# A nanobody against a TIGR04076 family protein

The target is a TIGR04076 family protein from the TACK group of archaea; the sequence may represent a single domain.

Target sequence: MPYRVILTVVESRGDCPYYKVGDKIVFEEAEIVKEKSGKLCLYAIVGMAPYLTALCRDTPQEDWINRKEVIQCPDVNRPVIFKVERERI

Starting nanobody: QLQLVETGGGLVKPGGSLRLSCVVSGFLVSFGLQAWVRQAPGKELEWVSSIRIDRGTIYYEDSVKGRFTISTDNAKNTLYLQMSSLKPEDTAVYYCARALVGSDELEYWGQGTQVTVSS

Here is the predicted structure of the unmutated complex.
């Protein structure tokens, strides 16, 4: 069964114009669930996409993706850090 | 953008109580490592207590165990230190601080609040 992936901003190390602490982005398969999501920063979404495609699916239990607790936007200097949560759907 | 602001310090008699508050921004108090650290006049920084809510772990320095309680209010994004049975030895500037996600070192600090325990 696929997962709903919920990203929550837990730390913002700079003055990101798009995300504030507590903001969410919600994914279901190939869909960004717009009604449950804040702003959709192109760089953040594209940069995190490899993680998100794996997180939305069932993978073998020992796959490292199942231990991924945080991911970040690609800003090297002032990243926005997202906590990863999943719900079966 | 990370900020920590301590309040609640003051003058209190031995045996008294105070609650310190630390309002934070730029991170969720419910995720990662937050700590209270103090510095008495002429002494080195001393780690008092820490909490990692997402891991369910709390630490207390031995001299404060049973007298101090660290906690959070996630809705207000606030860290607390409830101090009771205060002694003159607890007189210090108290700082709240945060380790960045992925670090074990406290990298962001508040300005501190003075606690004075005297007759």

The site on the target comprises a strand from Thr8 to Ser12, loop residues including Arg13 and Val21, and a neighbouring surface bearing Glu69, Val70, Ile81 and Lys83. All edits are in the nanobody, which is numbered sequentially, and each variant is built on the best design so far, called the parent. However plausible, the structures and binding effects described here are computed, not measured.

## CDR1 and its supporting contacts

The first edit, Phe31Asp, replaces a CDR1 ring that lies against target Val10, Val70 and Lys83. Under Phe31Asp, predicted binding is far worse, and no reliable complex emerges. A small, charged side chain is probably a poor cover for the two valines, even with a lysine nearby.

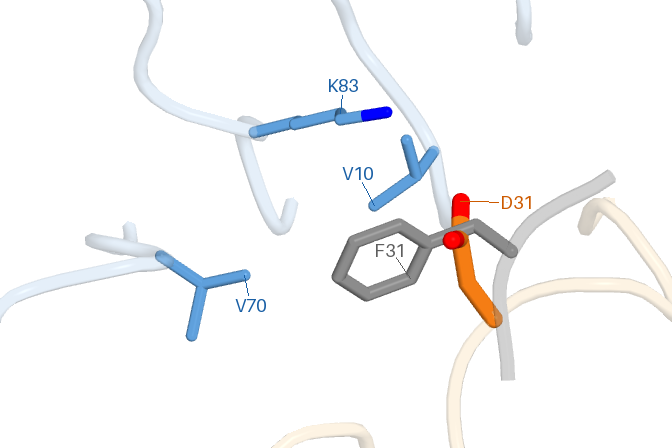
Phe31Asp, with the old side chain in gray, the new one in orange, and target Val10, Val70 and Lys83 in blue. These views use one predicted model apiece and draw its polar contacts as dashes; the description keeps to bonds found in a majority of the models.

Gly26Met/Leu28Ile/Arg98Lys changes two residues whose backbones hydrogen-bond to target Ser12 and Val10, respectively, and an arginine paired with target Glu11. In this variant, the modelled bond with the target is much weaker than in the parent. The nanobody has no dependable placement, and the loss cannot be assigned to one edit.

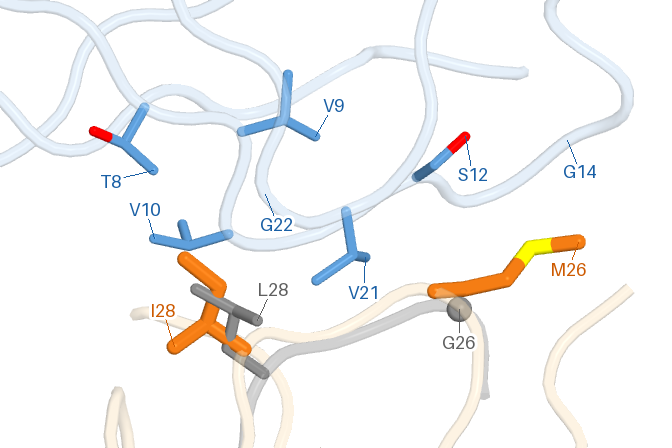
Leu28Ile and Gly26Met beside target Val10, Ser12 and Val21.

Leu28Asp/Arg55Lys/Arg98Gly alters the leucine resting on target Val10 and Val21, along with the salt-bridge partners of target Glu69 and Glu11. Binding is predicted to be severely impaired, with no trustworthy pose. Placing a charge against valines and removing an ion pair could both contribute.

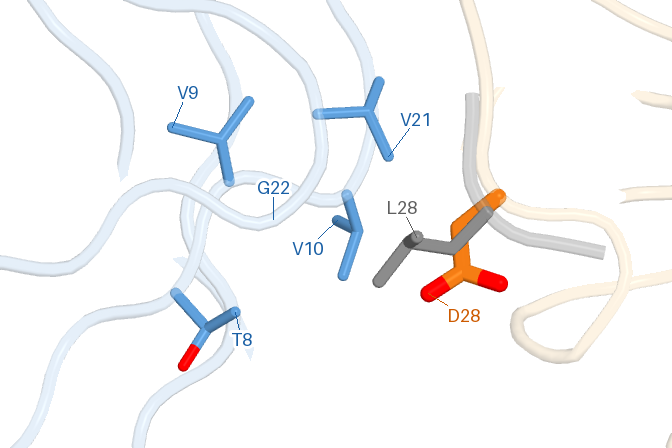
Leu28Asp with target Val10, Val21 and Gly22.

Leu28Ile/Phe31Gln/Leu100Asp replaces both side chains covering target Val10, plus a CDR3 leucine lying against target Arg13. Compared with the parent, this binder shows a large loss of predicted affinity. Its position is uncertain, but reduced nonpolar contact is a plausible cause.

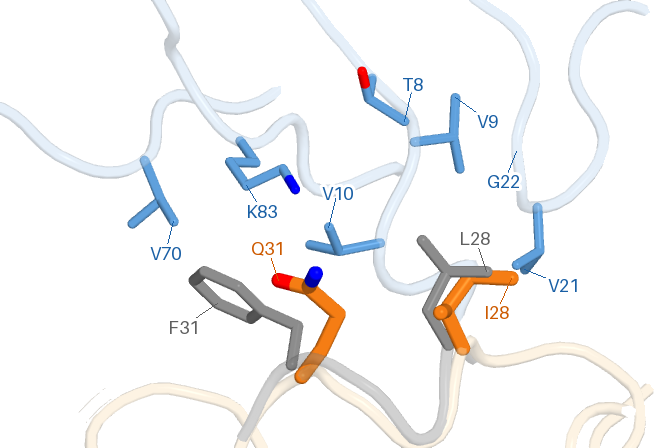
Leu28Ile and Phe31Gln, laid onto the parent's pose, near target Val10, Val21 and Val70.

Phe27Ile/Leu28Met/Leu100Ile exchanges residues that touch target Glu11, Val10, Val21 and Arg13. The prediction marks the combination as strongly affinity-reducing and yields no convincing complex. All three replacements are hydrophobic, which suggests that shape matters as well as greasiness.

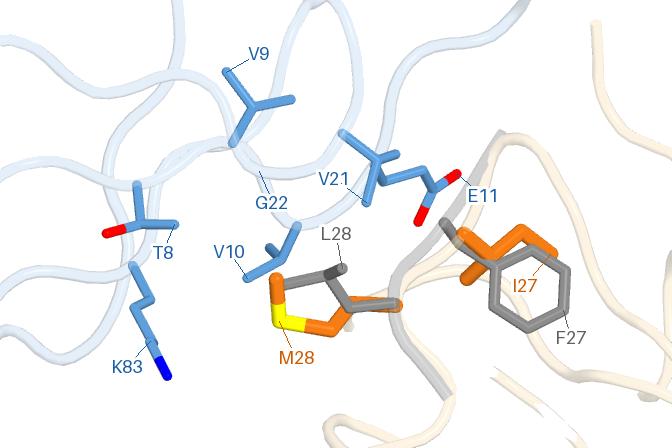
Leu28Met and Phe27Ile alongside target Val10, Glu11 and Val21.

Phe27Asn puts a small amide in place of the ring that leans on target Glu11. Under this edit, computed binding is far worse. No clear pose remains; the ring may be needed to cover the glutamate's carbon chain or to hold CDR1 in shape.

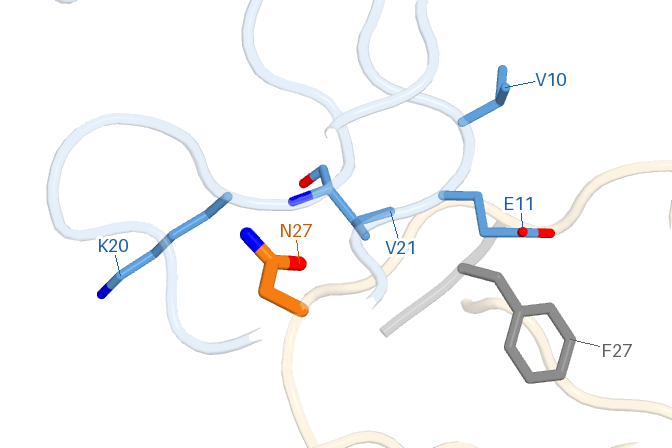
Phe27Asn, superposed on the parent's pose, near target Val10, Glu11 and Val21.

## The surface around target Glu69 and Val70

Phe31Tyr/Gln34Thr/Arg55Lys edits the ring on target Val10, Val70 and Lys83, a glutamine with no lasting target contact, and the partner of target Glu69. In this variant, the predicted bond is stronger than in the parent, and all three edits carry forward. Binder Tyr31 keeps the same neighbours, Lys55 keeps the salt bridge, and Thr34 makes no steady contact. Aromatic character and positive charge are conserved, but the contacts do not explain the gain.

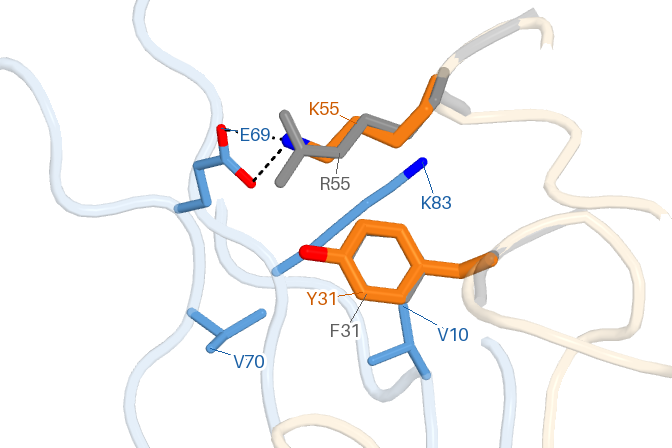
Phe31Tyr and Arg55Lys with target Val10, Glu69, Val70 and Lys83.

## CDR3 and CDR1 around target Glu11 and Arg13

Leu100Asp, now alone, swaps the leucine against target Arg13 for an acid. Modelled binding is greatly impaired, and the nanobody cannot be placed reliably. In this parent, an opposite charge apparently does not make up for the leucine's packing.

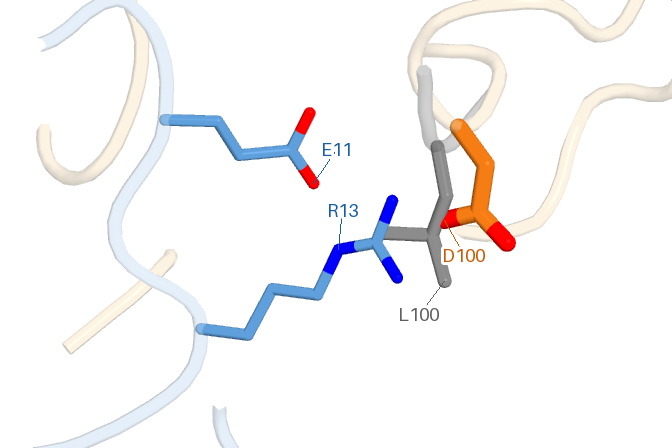
Leu100Asp beside target Glu11 and Arg13.

Gly26Gln/Leu28Lys/Arg98Asn changes the backbone partners of target Ser12 and Val10 and the arginine bridging to target Glu11. Relative to the parent, the binder shows a steep fall in expected affinity. No credible complex forms, perhaps because lysine suits the valine patch poorly, though either other edit could be responsible.

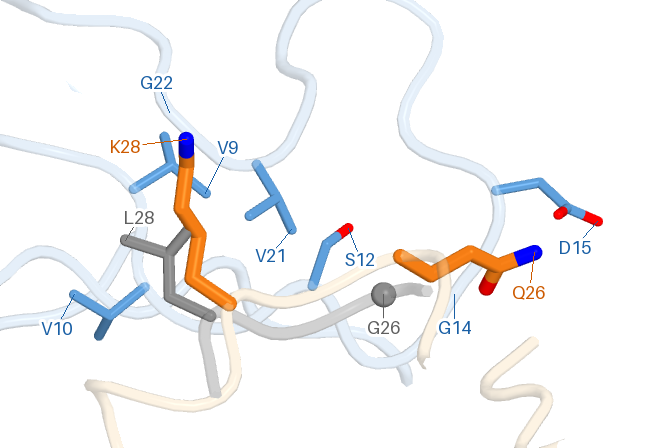
Leu28Lys and Gly26Gln, laid onto the parent's pose, near target Val10, Ser12 and Val21.

Ile53Val/Leu100Asp/Gly102Tyr again replaces the leucine on target Arg13, together with two residues lacking steady target contacts. The prediction is affinity-enhancing, and this variant becomes the parent. Binder Asp100 forms a salt bridge with target Arg13, while Tyr102 lies on target Val70 and Ile81 and hydrogen-bonds to target Gln72.

Elsewhere, binder Leu28 reaches target Gly22, and binder Arg98 and Val101 largely let go of target Glu11. Since Leu100Asp alone fares badly, its companions evidently change the setting, most plausibly by anchoring CDR3 through the new ring.

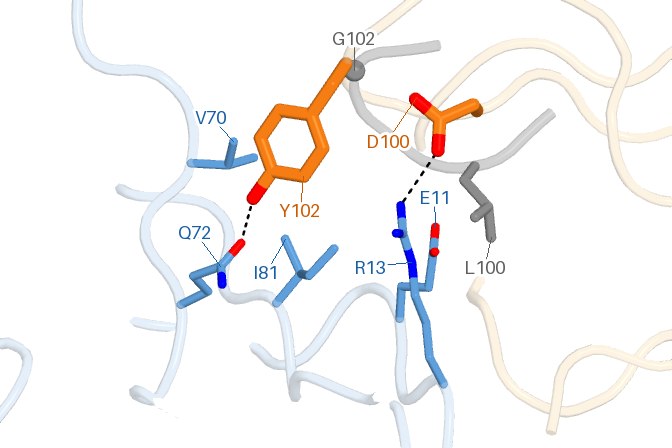
Gly102Tyr and Leu100Asp with target Arg13, Val70, Gln72 and Ile81.

Arg98Lys/Asp100Ser/Tyr102Leu alters an arginine that now only grazes target Glu11, the acid paired with target Arg13, and the ring on target Val70, Gln72 and Ile81. Under these edits, predicted binding is far worse. Binder Ser100 hydrogen-bonds to target Glu11 and Arg13, Leu102 touches only target Ile81, and Lys98 has no stable partner. Binder Val101 regains some contact, but this seemingly cannot offset losing the salt bridge and tyrosine.

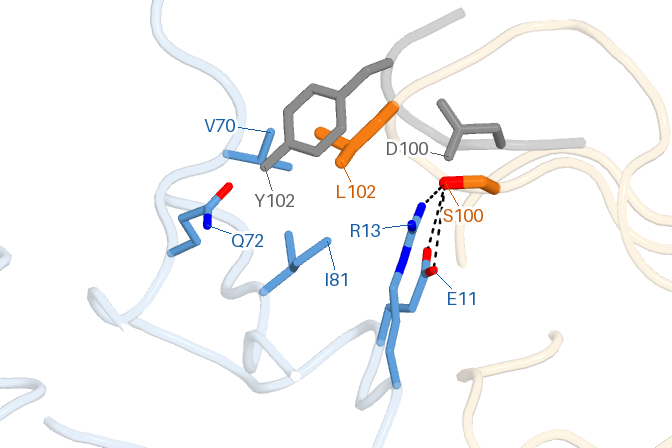
Tyr102Leu and Asp100Ser among target Glu11, Arg13, Gln72 and Ile81.

Tyr31Phe/Val101Ile/Tyr102Arg changes both tyrosines that meet target Val70, and a valine that just brushes target Glu11 and Arg13. In this variant, the computed bond is weaker than in the parent. Binder Phe31 retains its packing, and Ile101 rests on target Glu11. Binder Arg102 touches target Pro79 and Ile81 and hydrogen-bonds to the backbone of target Val76, but sits close to target Arg13. That repulsion, with the lost bond to target Gln72, may account for the decline.

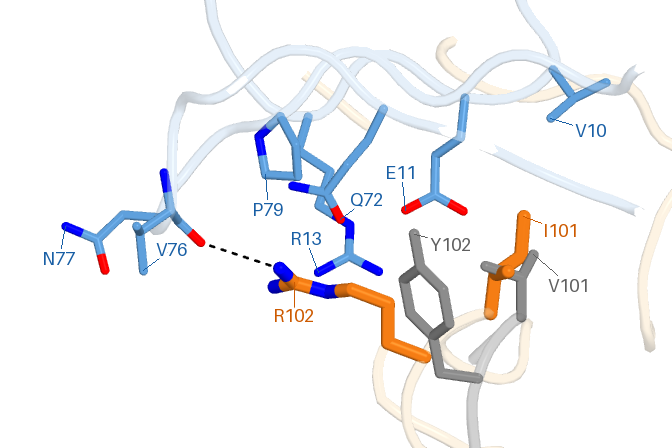
Tyr102Arg and Val101Ile near target Glu11, Arg13, Val76 and Pro79.

## The strand edge and the adjoining nonpolar patch

Gly26Glu/Phe27Val/Tyr31Thr replaces the glycine bonded to target Ser12, the ring on target Glu11, and the ring over target Val10, Val70 and Lys83. Binding is expected to be heavily impaired, and no well-defined pose is found. Removing both aromatics probably strips away much of CDR1's packing.

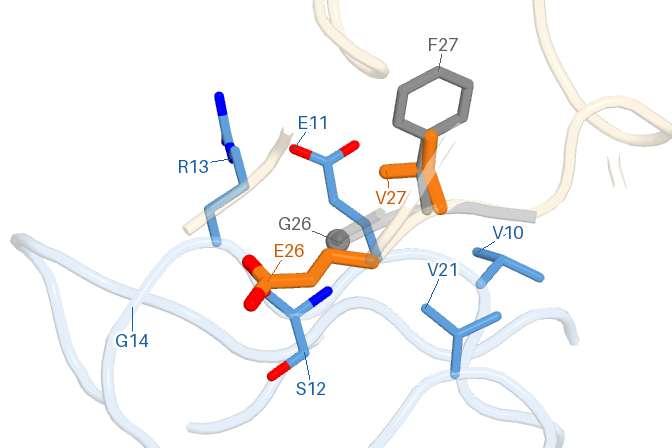
Gly26Glu and Phe27Val along target Val10, Glu11 and Ser12.

Phe27Tyr/Tyr31Leu/Tyr102Phe edits the rings that meet target Glu11, Val10 and Gln72, respectively. Against the parent, this binder shows a large drop in modelled affinity, without a reliable placement. Phenylalanine cannot make the tyrosine's hydrogen bond to target Gln72, although the CDR1 changes may matter as much.

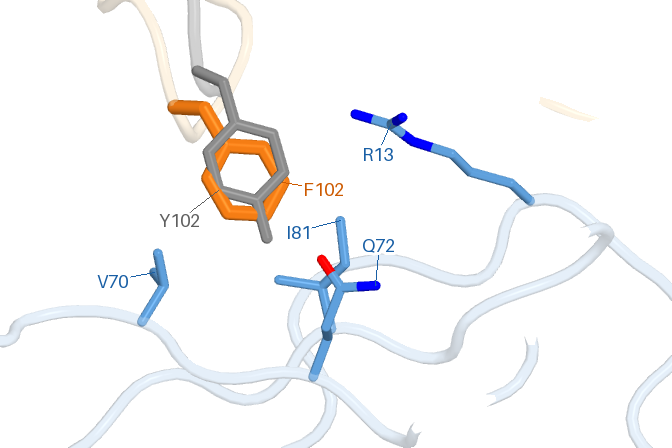
Tyr102Phe with target Arg13, Val70, Gln72 and Ile81.

Gly26Ser adds a small side chain where the binder's backbone pairs with that of target Ser12. The edit is predicted to be affinity-reducing. The hydrogen bond survives, but binder Leu28 loses touch with target Gly22. Glycine may allow a loop conformation that even serine disturbs.

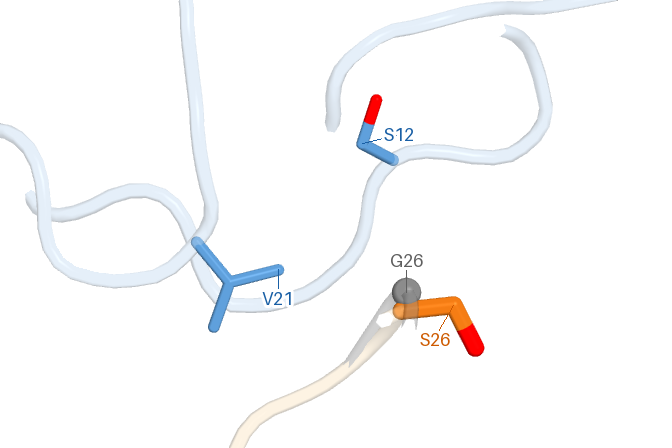
Gly26Ser near target Ser12 and Val21.

Val101Ile, by itself, enlarges the valine that skims target Glu11 and Arg13. Under Val101Ile, predicted binding is better, and the edit joins the parent. The isoleucine settles against target Glu11, Val70 and Ile81, its extra carbon probably filling space that valine leaves open. The earlier loss with Tyr31Phe/Val101Ile/Tyr102Arg therefore likely involves the other edits.

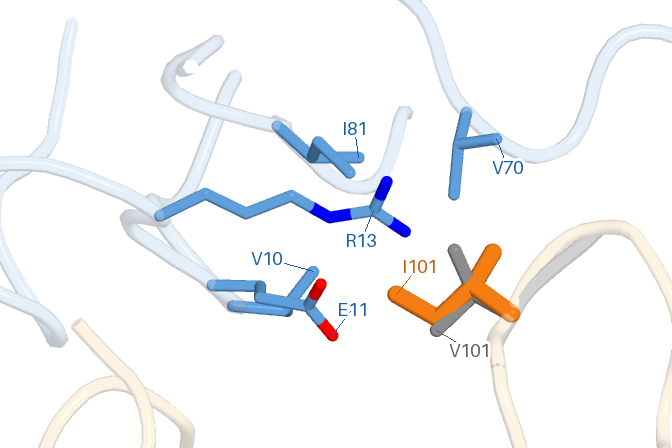
Val101Ile among target Glu11, Arg13, Val70 and Ile81.

Tyr31Met/Lys55Asn/Tyr102Ser replaces the ring over target Val10, the lysine paired with target Glu69, and the tyrosine at target Gln72 and Ile81. In this variant, the modelled bond is far weaker than in the parent. No dependable complex results, plausibly because two rings and a salt bridge disappear together.

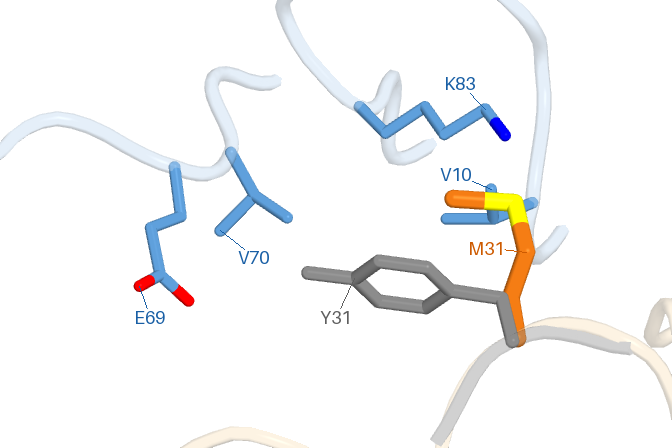
Tyr31Met, overlaid on the parent's pose, with target Val10, Glu69, Val70 and Lys83.

## The whole interface

The best design carries Phe31Tyr/Gln34Thr/Ile53Val/Arg55Lys/Leu100Asp/Val101Ile/Gly102Tyr. Its interface is modelled with confidence, and its predicted binding is far better than that of the starting nanobody.

Final sequence: QLQLVETGGGLVKPGGSLRLSCVVSGFLVSYGLTAWVRQAPGKELEWVSSIRVDKGTIYYEDSVKGRFTISTDNAKNTLYLQMSSLKPEDTAVYYCARADIYSDELEYWGQGTQVTVSS

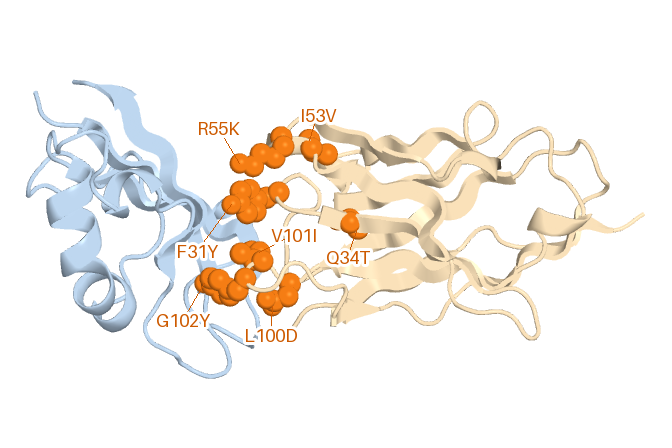
The final complex, with the target in pale blue, the binder in pale orange, and side chains that differ from the start as orange spheres.

The predictions favor a CDR1 that pairs backbone to backbone with target Ser12 and Val10, using glycine at binder position 26 and leucine at 28, although the leucine is only ever changed alongside other residues. They also favor phenylalanine at 27 against target Glu11, and an aromatic ring at 31 over target Val10, Val70 and Lys83. In CDR2, a positive side chain at 55 maintains the bridge to target Glu69.

In CDR3, they favor isoleucine at 101 against target Val70 and Ile81, and tyrosine at 102, which combines packing with a hydrogen bond to target Gln72. Aspartate at 100 pairs with target Arg13, but is favored only in the company of binder Val53 and Tyr102. The changes to avoid are adding a side chain at 26, removing the rings at 27, 31 or 102, and probably placing a charge at 28 or a positive group beside target Arg13.